The target was a DUF2793 domain-containing protein from Oxalobacteraceae.

Target sequence: MRTPNNGSMAYAPGDPPADPAQLQRYLREELAKVSAVLSLIGAGHLDKQHAPPAKPRDGDIRYADGAQWNPGGGAGVYYYNGAIWTKL

Starting antibody Fv, numbered sequentially along each chain: VH: QVQLQQSGPRLVRPSQTLSLTCAISGDSVNNISNAWSWIRQSPSRGLEWLGRTQKIPGPKNYYAVSVKSRITVNPDTSRNQFTLQLNSVTPEDTALYYCARIPLFGPGSGAFNYWGQGTLVTVSS VL: QSALTQPASVSGSPGQSITISCTGTSSDVEDFYDVSWYQQHPDKAPKVLLYDVSKRASGVSSRFSGSKSGNTASLTISGLQAEDQADYHCSSFGFFGPDVFGGGTKLTVL

Predicted starting complex, target first:
């Protein structure tokens, strides 16, 4: 899937290299990225978002910037109920 | 939509410090998913990456060997911007300077997907 | 000072396909890993075409494709159009280290 989103913590690895000589570097880099993201998820961190997700799903939670993306209540944390974003 | 807006002087005298600013809208300089870079371009050297500031796995700056002793890239959370400082400039530092965003994972990862408008800086007496 | 070598120029006729190479010049193959390609028209900032060797950025035509074999990455442009006349740059990204650019390739469509 090619979605040009910014500010997302949705980790997606790059393709593994075809050359086996590069697999150790690939693993080192991707595991460091996964570890960093997991630590933030474990802390309950939400990145501030400057646009809504393109395909929101019922139960999505996001931190809106209140400026470039303002779902109606200014800056803060919102959930998507399948139709609208509601500020928590 | 992410936008990068550059500002700074267009003329700098030799031996002075070149300072440029890149203001970010549509994203946060503190977003751990992205790194923030400075790149310059000249007819003789083409595109030349200078450095970036990066939050993961821990906050760190990476710099090109050619400028490592003279360069600093600083994020500024309060203004949502990042800056380039290049000390002790010579006429060889004359170039078109760009700031750019690079996603660290996910779509677009590893590529400079948003660029500032460019600032032509001349280093001359 | 470029660690990545590109041909200085390439040319092709409208409707043809061309390929631009990008070769790691360091003996360290690991430096040539996460490859991206950019198009740059005169007086404009570069625009990303491909990332992660072969993945197209949003809005980029399927006429642009990429591959990598060993120490060489390739950008292929099929069905050449006049608008494709531009400079093309490759880059390699290092998550724990520096980025590098190729020297650039001027594509002439005629």
């Amino acid at each position: 899937m090619r979605t040009p989103n910014n500010g997302s913590m949705a980790y997606a690895p790059g393709d593994p290299p075809a050359d086996p000589a590069q697999l150790q570097r690939y693993l080192r880099e991707e595991l460091a990225k996964v570890s960093a993201v997991l630590s933030l998820i474990g802390a309950g961190h939400l990145d501030k978002q400057h646009a809504p997700p393109a395909k929101p799903r019922d139960g999505d939670i996001r931190y809106a910037d209140g400026a470039q993306w303002n779902p109606g209540g200014g800056a803060g944390v919102y959930y998507y109920n399948g139709a609208i974003w509601t500020k928590l | 939509q992410v936008q990068l807006q550059q500002s700074g002087p267009r003329l700098v005298r030799p031996s002075q410090t070149l300072s440029l600013t890149c203001a970010i809208s549509g994203d946060s300089v503190n977003n751990i998913s992205n790194a923030w870079s400075w790149i310059r371009q000249s007819p003789s050297r083409g595109l030349e990456w200078l450095g970036r500031t990066q939050k993961i796995p821990g906050p760190k700056n990476y710099y090109a060997v050619s400028v490592k002793s003279r360069i600093t890239v600083n994020p500024d959370t309060s203004r949502n911007q990042f800056t380039l400082q290049l000390n002790s400039v010579t006429p060889e530092d004359t170039a078109l300077y760009y700031c750019a965003r690079i996603p660290l994972f996910g779509p677009g990862s590893g590529a400079f997907n948003y660029w500032g408008q460019g600032t032509l800086v001349t280093v001359s007496s | 000072q470029s660690a990545l070598t590109q041909p200085a120029s390439v040319s092709g006729s409208p409707g043809q396909s061309i390929t631009i190479s990008c070769t790691g010049t360091s003996s360290d193959v690991e430096d040539f890993y996460d490859v991206s390609w950019y198009q740059q028209h005169p007086d404009k900032a570069p625009k990303v075409l491909l990332y992660d060797v072969s993945k197209r950025a949003s809005g980029v035509s399927s006429r642009f494709s990429g591959s990598k074999s060993g120490n060489t990455a390739s950008l292929t442009i099929s069905g050449l159009q006049a608008e494709d006349q531009a400079d093309y740059h490759c880059s390699s990204f290092g998550f724990f280290g520096p980025d590098v650019f190729g020297g650039g390739t001027k594509l002439t469509v005629l």

All structures and binding outcomes here were computed rather than measured.

The first variant combined heavy-chain D27E with light-chain G94S. The aspartate's backbone had hydrogen-bonded to target H50, while the glycine had grazed target R25 and E29. The pair was predicted to strengthen binding and became the incumbent, the design on which further substitutions were made. The glutamate only brushed H50 and the serine added no contact, leaving the gain unexplained.

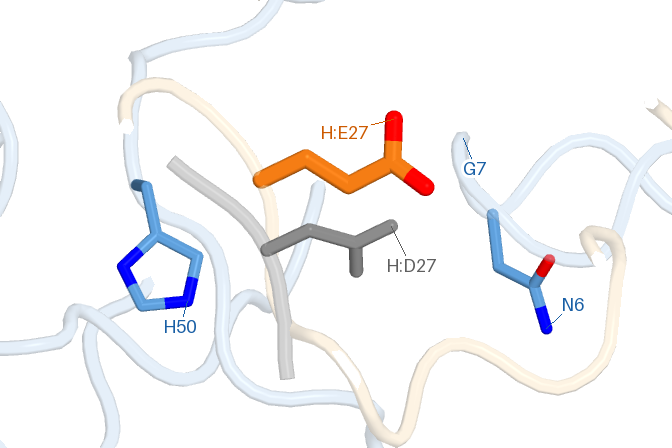
Heavy-chain D27E near target N6, G7 and H50, with the old side chain gray, the new one orange and target residues blue. Each close-up shows one of several predicted models, with close polar atoms joined by dashes; only those that persist from model to model count as bonds in the text.

Next came heavy-chain F105Y and light-chain K55N. The phenylalanine had rested against target A10, Y11, K33 and V37, and the lysine had formed a salt bridge with target D15. This variant was predicted to weaken binding greatly, and no reliable pose emerged. A hydroxyl in a largely nonpolar site or the loss of the charge pair could have been responsible.

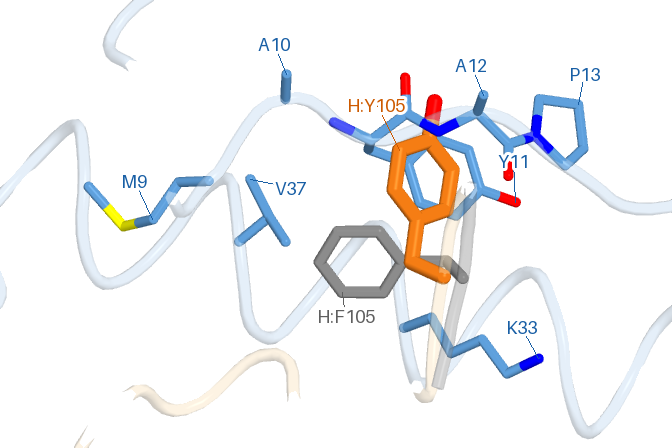
Heavy-chain F105Y, overlaid on the incumbent's pose, among target A10, Y11, K33 and V37.

Heavy-chain S33L was paired with light-chain S94G. The first serine had no consistent partner, and the second lightly touched target R25 and E29. Together they were predicted to impair binding severely. The antibody could not be placed with confidence, perhaps because leucine crowded the interface or glycine loosened its loop.

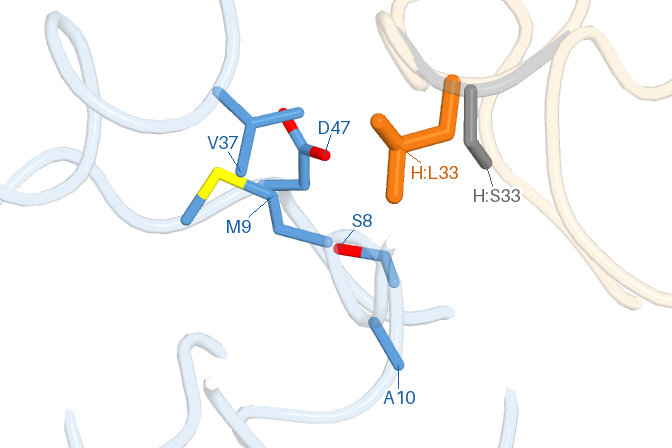
Heavy-chain S33L, overlaid on the incumbent's pose, near target S8, M9 and D47.

Heavy-chain I56S and light-chain E30W replaced an isoleucine lying against target A36 and a glutamate that met target R25 through packing and a backbone hydrogen bond. Binding was predicted to weaken sharply, with no dependable model of the complex. Serine may have given up a hydrophobic contact, or the bulky tryptophan may have fitted poorly beside the arginine.

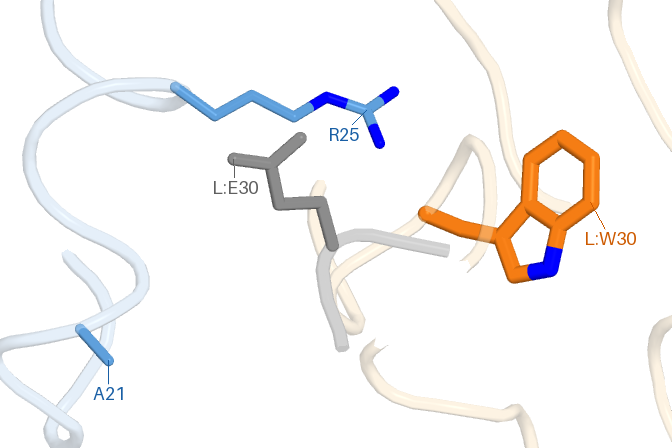
Light-chain E30W beside target A21 and R25.

Another variant joined heavy-chain E27D to heavy-chain I32V. The glutamate had skimmed target H50, and the isoleucine had packed against target M9 and L40. It was predicted to improve binding and became the incumbent.

In a shifted pose, the valine met target L40 and H45, and its backbone bonded to target D47. Heavy-chain S28 gained a hydrogen bond to target H50 and heavy-chain N31 reached target D47 and K48, while heavy-chain L104 and G106 lost backbone bonds to target K33 and A12. The shorter side chains may have let the first heavy-chain loop settle closer, though neither could be credited alone.

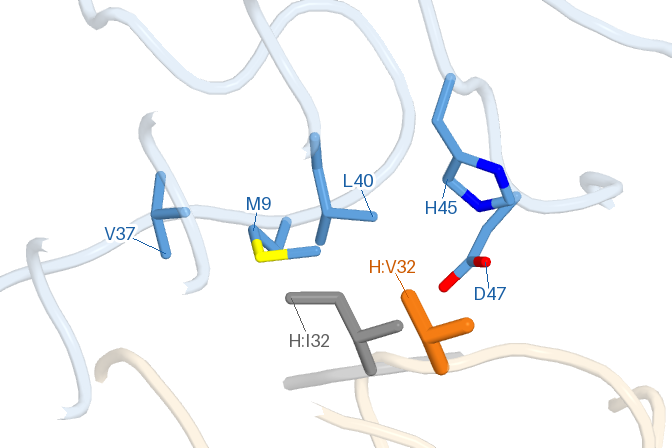
Heavy-chain I32V among target M9, L40, H45 and D47.

Light-chain E30D and F95Y followed. The glutamate's backbone had bonded to target R25, while the phenylalanine had contacted target A32 and K33 and made a backbone bond to target E29. The combination was predicted to impair binding greatly and yielded no trustworthy pose. The earlier contacts did not explain such a cost for two conservative substitutions.

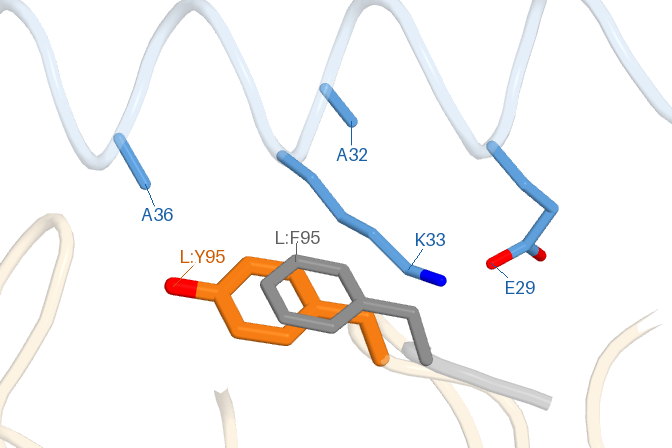
Light-chain F95Y near target E29, A32, K33 and A36.

Heavy-chain G26T and light-chain K55W altered a glycine that brushed target H50 and Q68 and the lysine paired with target D15. They were predicted to weaken binding. Threonine packed against Q68, and tryptophan offered D15 a hydrogen bond in place of the salt bridge. Losing the positive charge plausibly outweighed the new packing, although the effects were not separated.

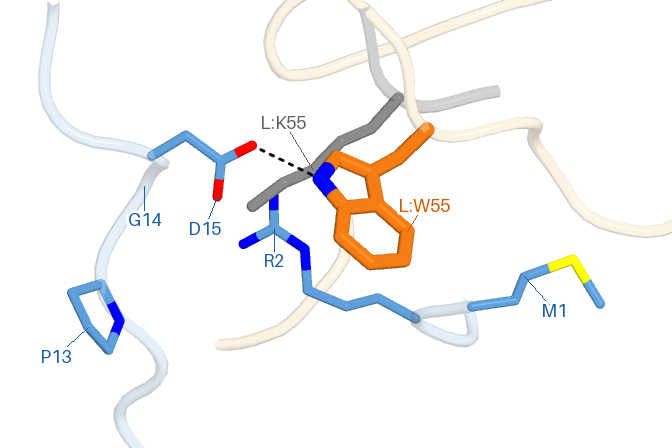
Light-chain K55W beside target P13, G14 and D15.

Light-chain F95Y was then tried alone, at the position contacting target E29, A32 and K33. Predicted binding was essentially unchanged, so the incumbent stayed. Tyrosine packed against those same residues, suggesting that either aromatic ring suited this stretch of helix. This substitution alone therefore did not account for the earlier loss alongside light-chain E30D.

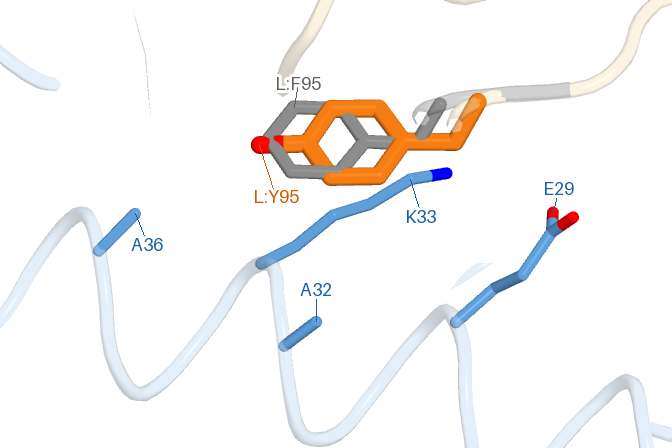
Light-chain F95Y with target E29, A32, K33 and A36.

In the next variant, heavy-chain D27K accompanied light-chain F96E. The aspartate had only grazed target H50, whereas the phenylalanine had lain across target R28, E29 and A32. The pair was predicted to impair binding. Lysine remained marginal at H50, glutamate kept just a faint contact with A32, and heavy-chain S28 and I56 lost their contacts with target H50 and A36. Exchanging an aromatic surface for a negative charge near target E29 was a likely contributor.

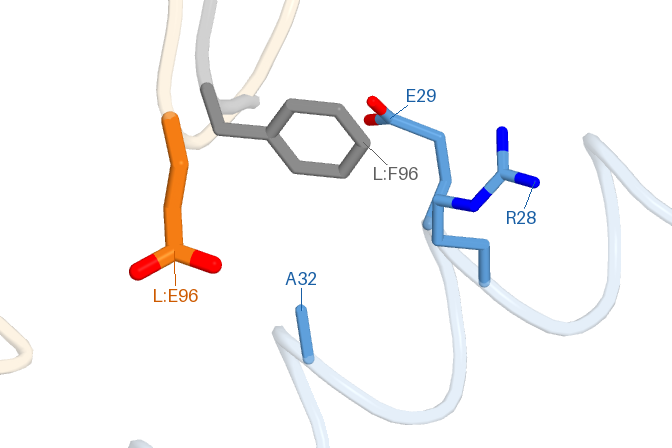
Light-chain F96E beside target R28, E29 and A32.

Heavy-chain S28R changed only the serine that hydrogen-bonded to target H50. It was predicted to weaken binding drastically, and the pose became uncertain. A long, charged arginine probably could not reproduce the close approach of a small polar residue.

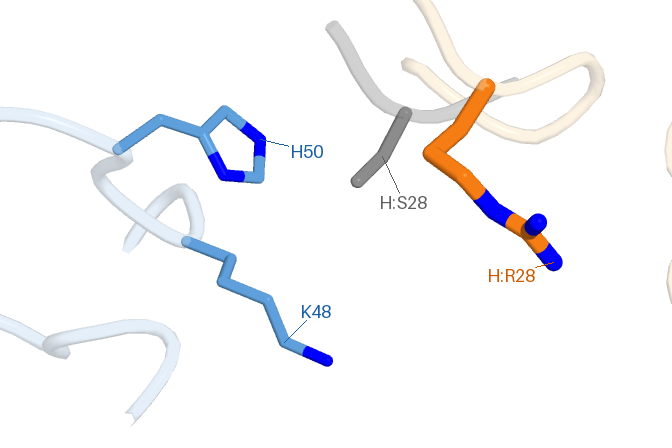
Heavy-chain S28R near target K48 and H50.

Heavy-chain V32Q replaced the valine that sat against target L40 and H45 with its backbone bonded to target D47. This substitution was predicted to impair binding severely. No convincing complex was obtained, possibly because a flexible polar amide made a poor packing partner for L40.

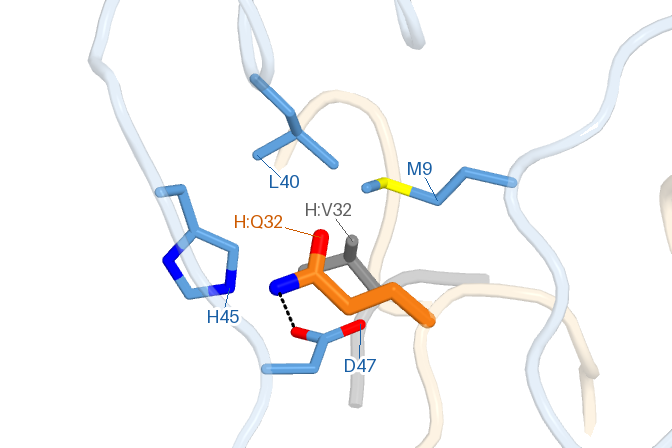
Heavy-chain V32Q among target M9, L40, H45 and D47.

Heavy-chain F105W was combined with light-chain E30D. The phenylalanine had touched target M9, K33 and V37, and the glutamate's backbone had bonded to target R25. Binding was predicted to stay about the same, and neither substitution was kept.

The pose shifted, with tryptophan contacting target Y11, K33 and V37 and bonding to the backbone of target G7. Aspartate retained the R25 bond, so it was tolerable in this setting. Heavy-chain S28 and N31 lost their hydrogen bonds to the target, which may have offset the gains.

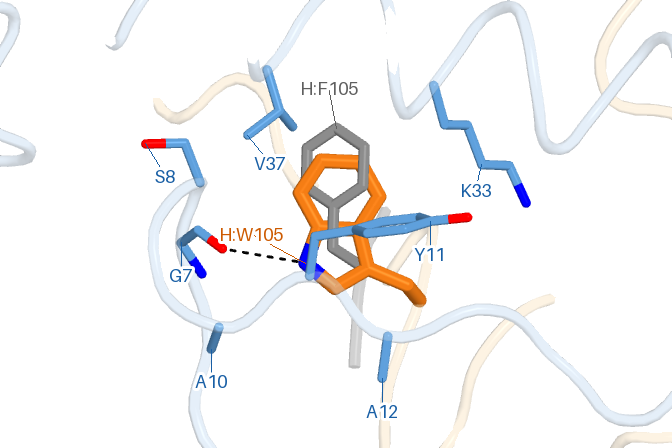
Heavy-chain F105W among target G7, Y11, K33 and V37.

Heavy-chain N31D and G106D came next. The asparagine had rested on target D47 and bonded to the backbone of target K48, while the glycine shared a backbone hydrogen bond with target A10. The variant was predicted to weaken binding greatly and lacked a reliable pose. The first aspartate may have repelled D47, or the second may have crowded a close backbone contact.

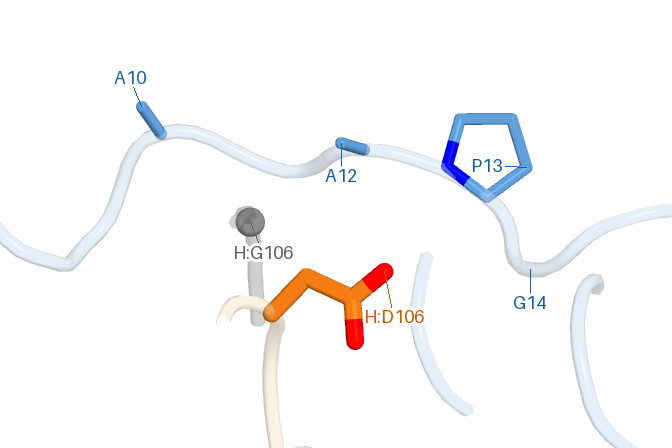
Heavy-chain G106D near target A10, A12, P13 and G14.

Heavy-chain L104D altered a leucine that scarcely reached target K33. It was predicted to impair binding heavily, leaving the antibody's placement unresolved. So slight a contact did not explain the result, though the leucine may have helped shape the loop carrying heavy-chain F105.

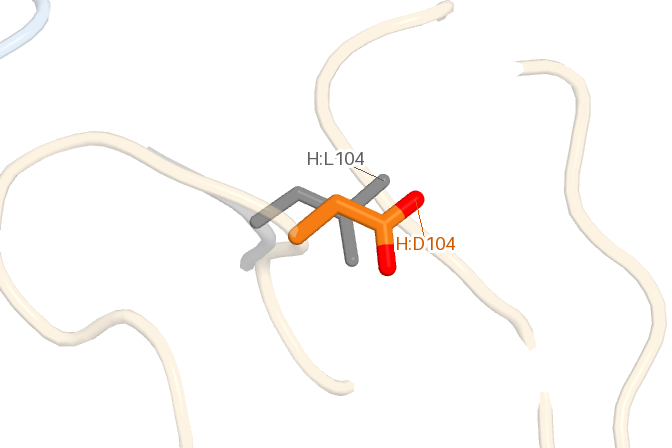
Heavy-chain L104D, overlaid on the incumbent's pose, with no target residue close enough to draw.

Heavy-chain V32H returned to the valine that packed against target L40 and H45 and made a backbone bond to target D47. It was predicted to strengthen binding and became the incumbent. Histidine preserved those contacts and added packing and a side-chain hydrogen bond to D47. Elsewhere, heavy-chain L104 regained its bond to target K33, while heavy-chain N31 and S33 lost hydrogen bonds. The ring probably combined the packing of valine or isoleucine with a polar group held more rigidly than glutamine's.

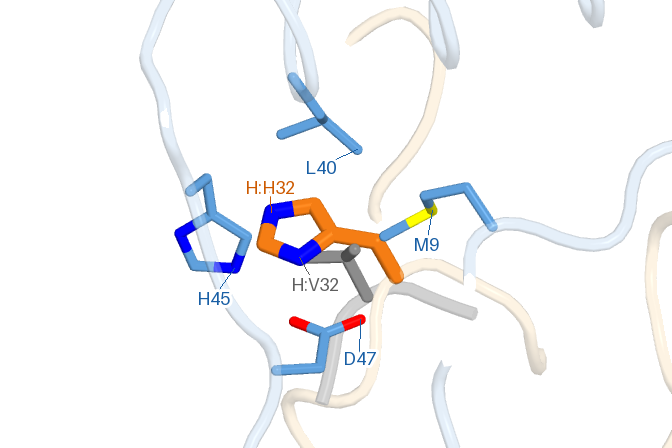
Heavy-chain V32H among target M9, L40, H45 and D47.

Heavy-chain S28Y and S33N replaced one serine that bonded to target H50 through both backbone and side chain, and another that lightly touched target M9 and D47. The pair was predicted to weaken binding sharply, and no credible pose resulted. Tyrosine, like arginine before it, may have been too large beside H50, although the asparagine could also have contributed.

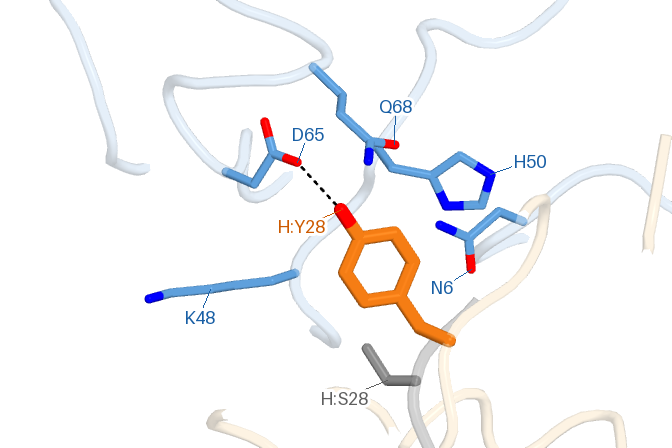
Heavy-chain S28Y near target K48, H50 and Q68.

The best design overall was the variant that introduced heavy-chain H32. It differed from the start by heavy-chain I32H and light-chain G94S and was predicted to bind far more strongly, with moderate confidence in the modelled interface.

Final sequence: VH: QVQLQQSGPRLVRPSQTLSLTCAISGDSVNNHSNAWSWIRQSPSRGLEWLGRTQKIPGPKNYYAVSVKSRITVNPDTSRNQFTLQLNSVTPEDTALYYCARIPLFGPGSGAFNYWGQGTLVTVSS VL: QSALTQPASVSGSPGQSITISCTGTSSDVEDFYDVSWYQQHPDKAPKVLLYDVSKRASGVSSRFSGSKSGNTASLTISGLQAEDQADYHCSSFSFFGPDVFGGGTKLTVL

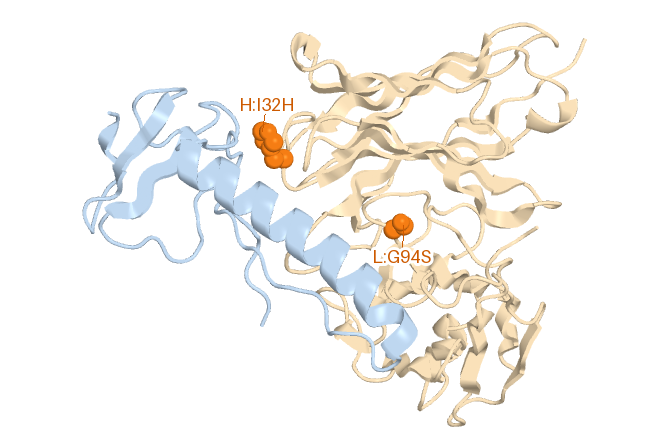
The final complex, with the target pale blue, the antibody pale orange and side chains that differ from the start as orange spheres.

On the heavy chain, the predictions favored a residue at position 32 that could pack against target L40 and H45 while hydrogen-bonding to target D47, with histidine the best of those tried. They also favored a small polar serine at 28 facing target H50, a leucine at 104, and an aromatic ring at 105 against target Y11 and V37. Evidence from paired substitutions supported keeping heavy-chain I56 against target A36, along with heavy-chain S33 and G106.

On the light chain, the favored design laid aromatic Y33, F95 and F96 along the target helix from Q22 to K33, with tyrosine also tolerated at 95. It kept light-chain S94 and made salt bridges from light-chain K55 to target D15 and from light-chain D31 to target R25.

The clearest things to avoid, each tested alone, were arginine at heavy-chain 28, glutamine at heavy-chain 32 and aspartate at heavy-chain 104. Less directly, the predictions disfavored removing the positive charge at light-chain 55 or replacing the ring at light-chain 96 with an acid.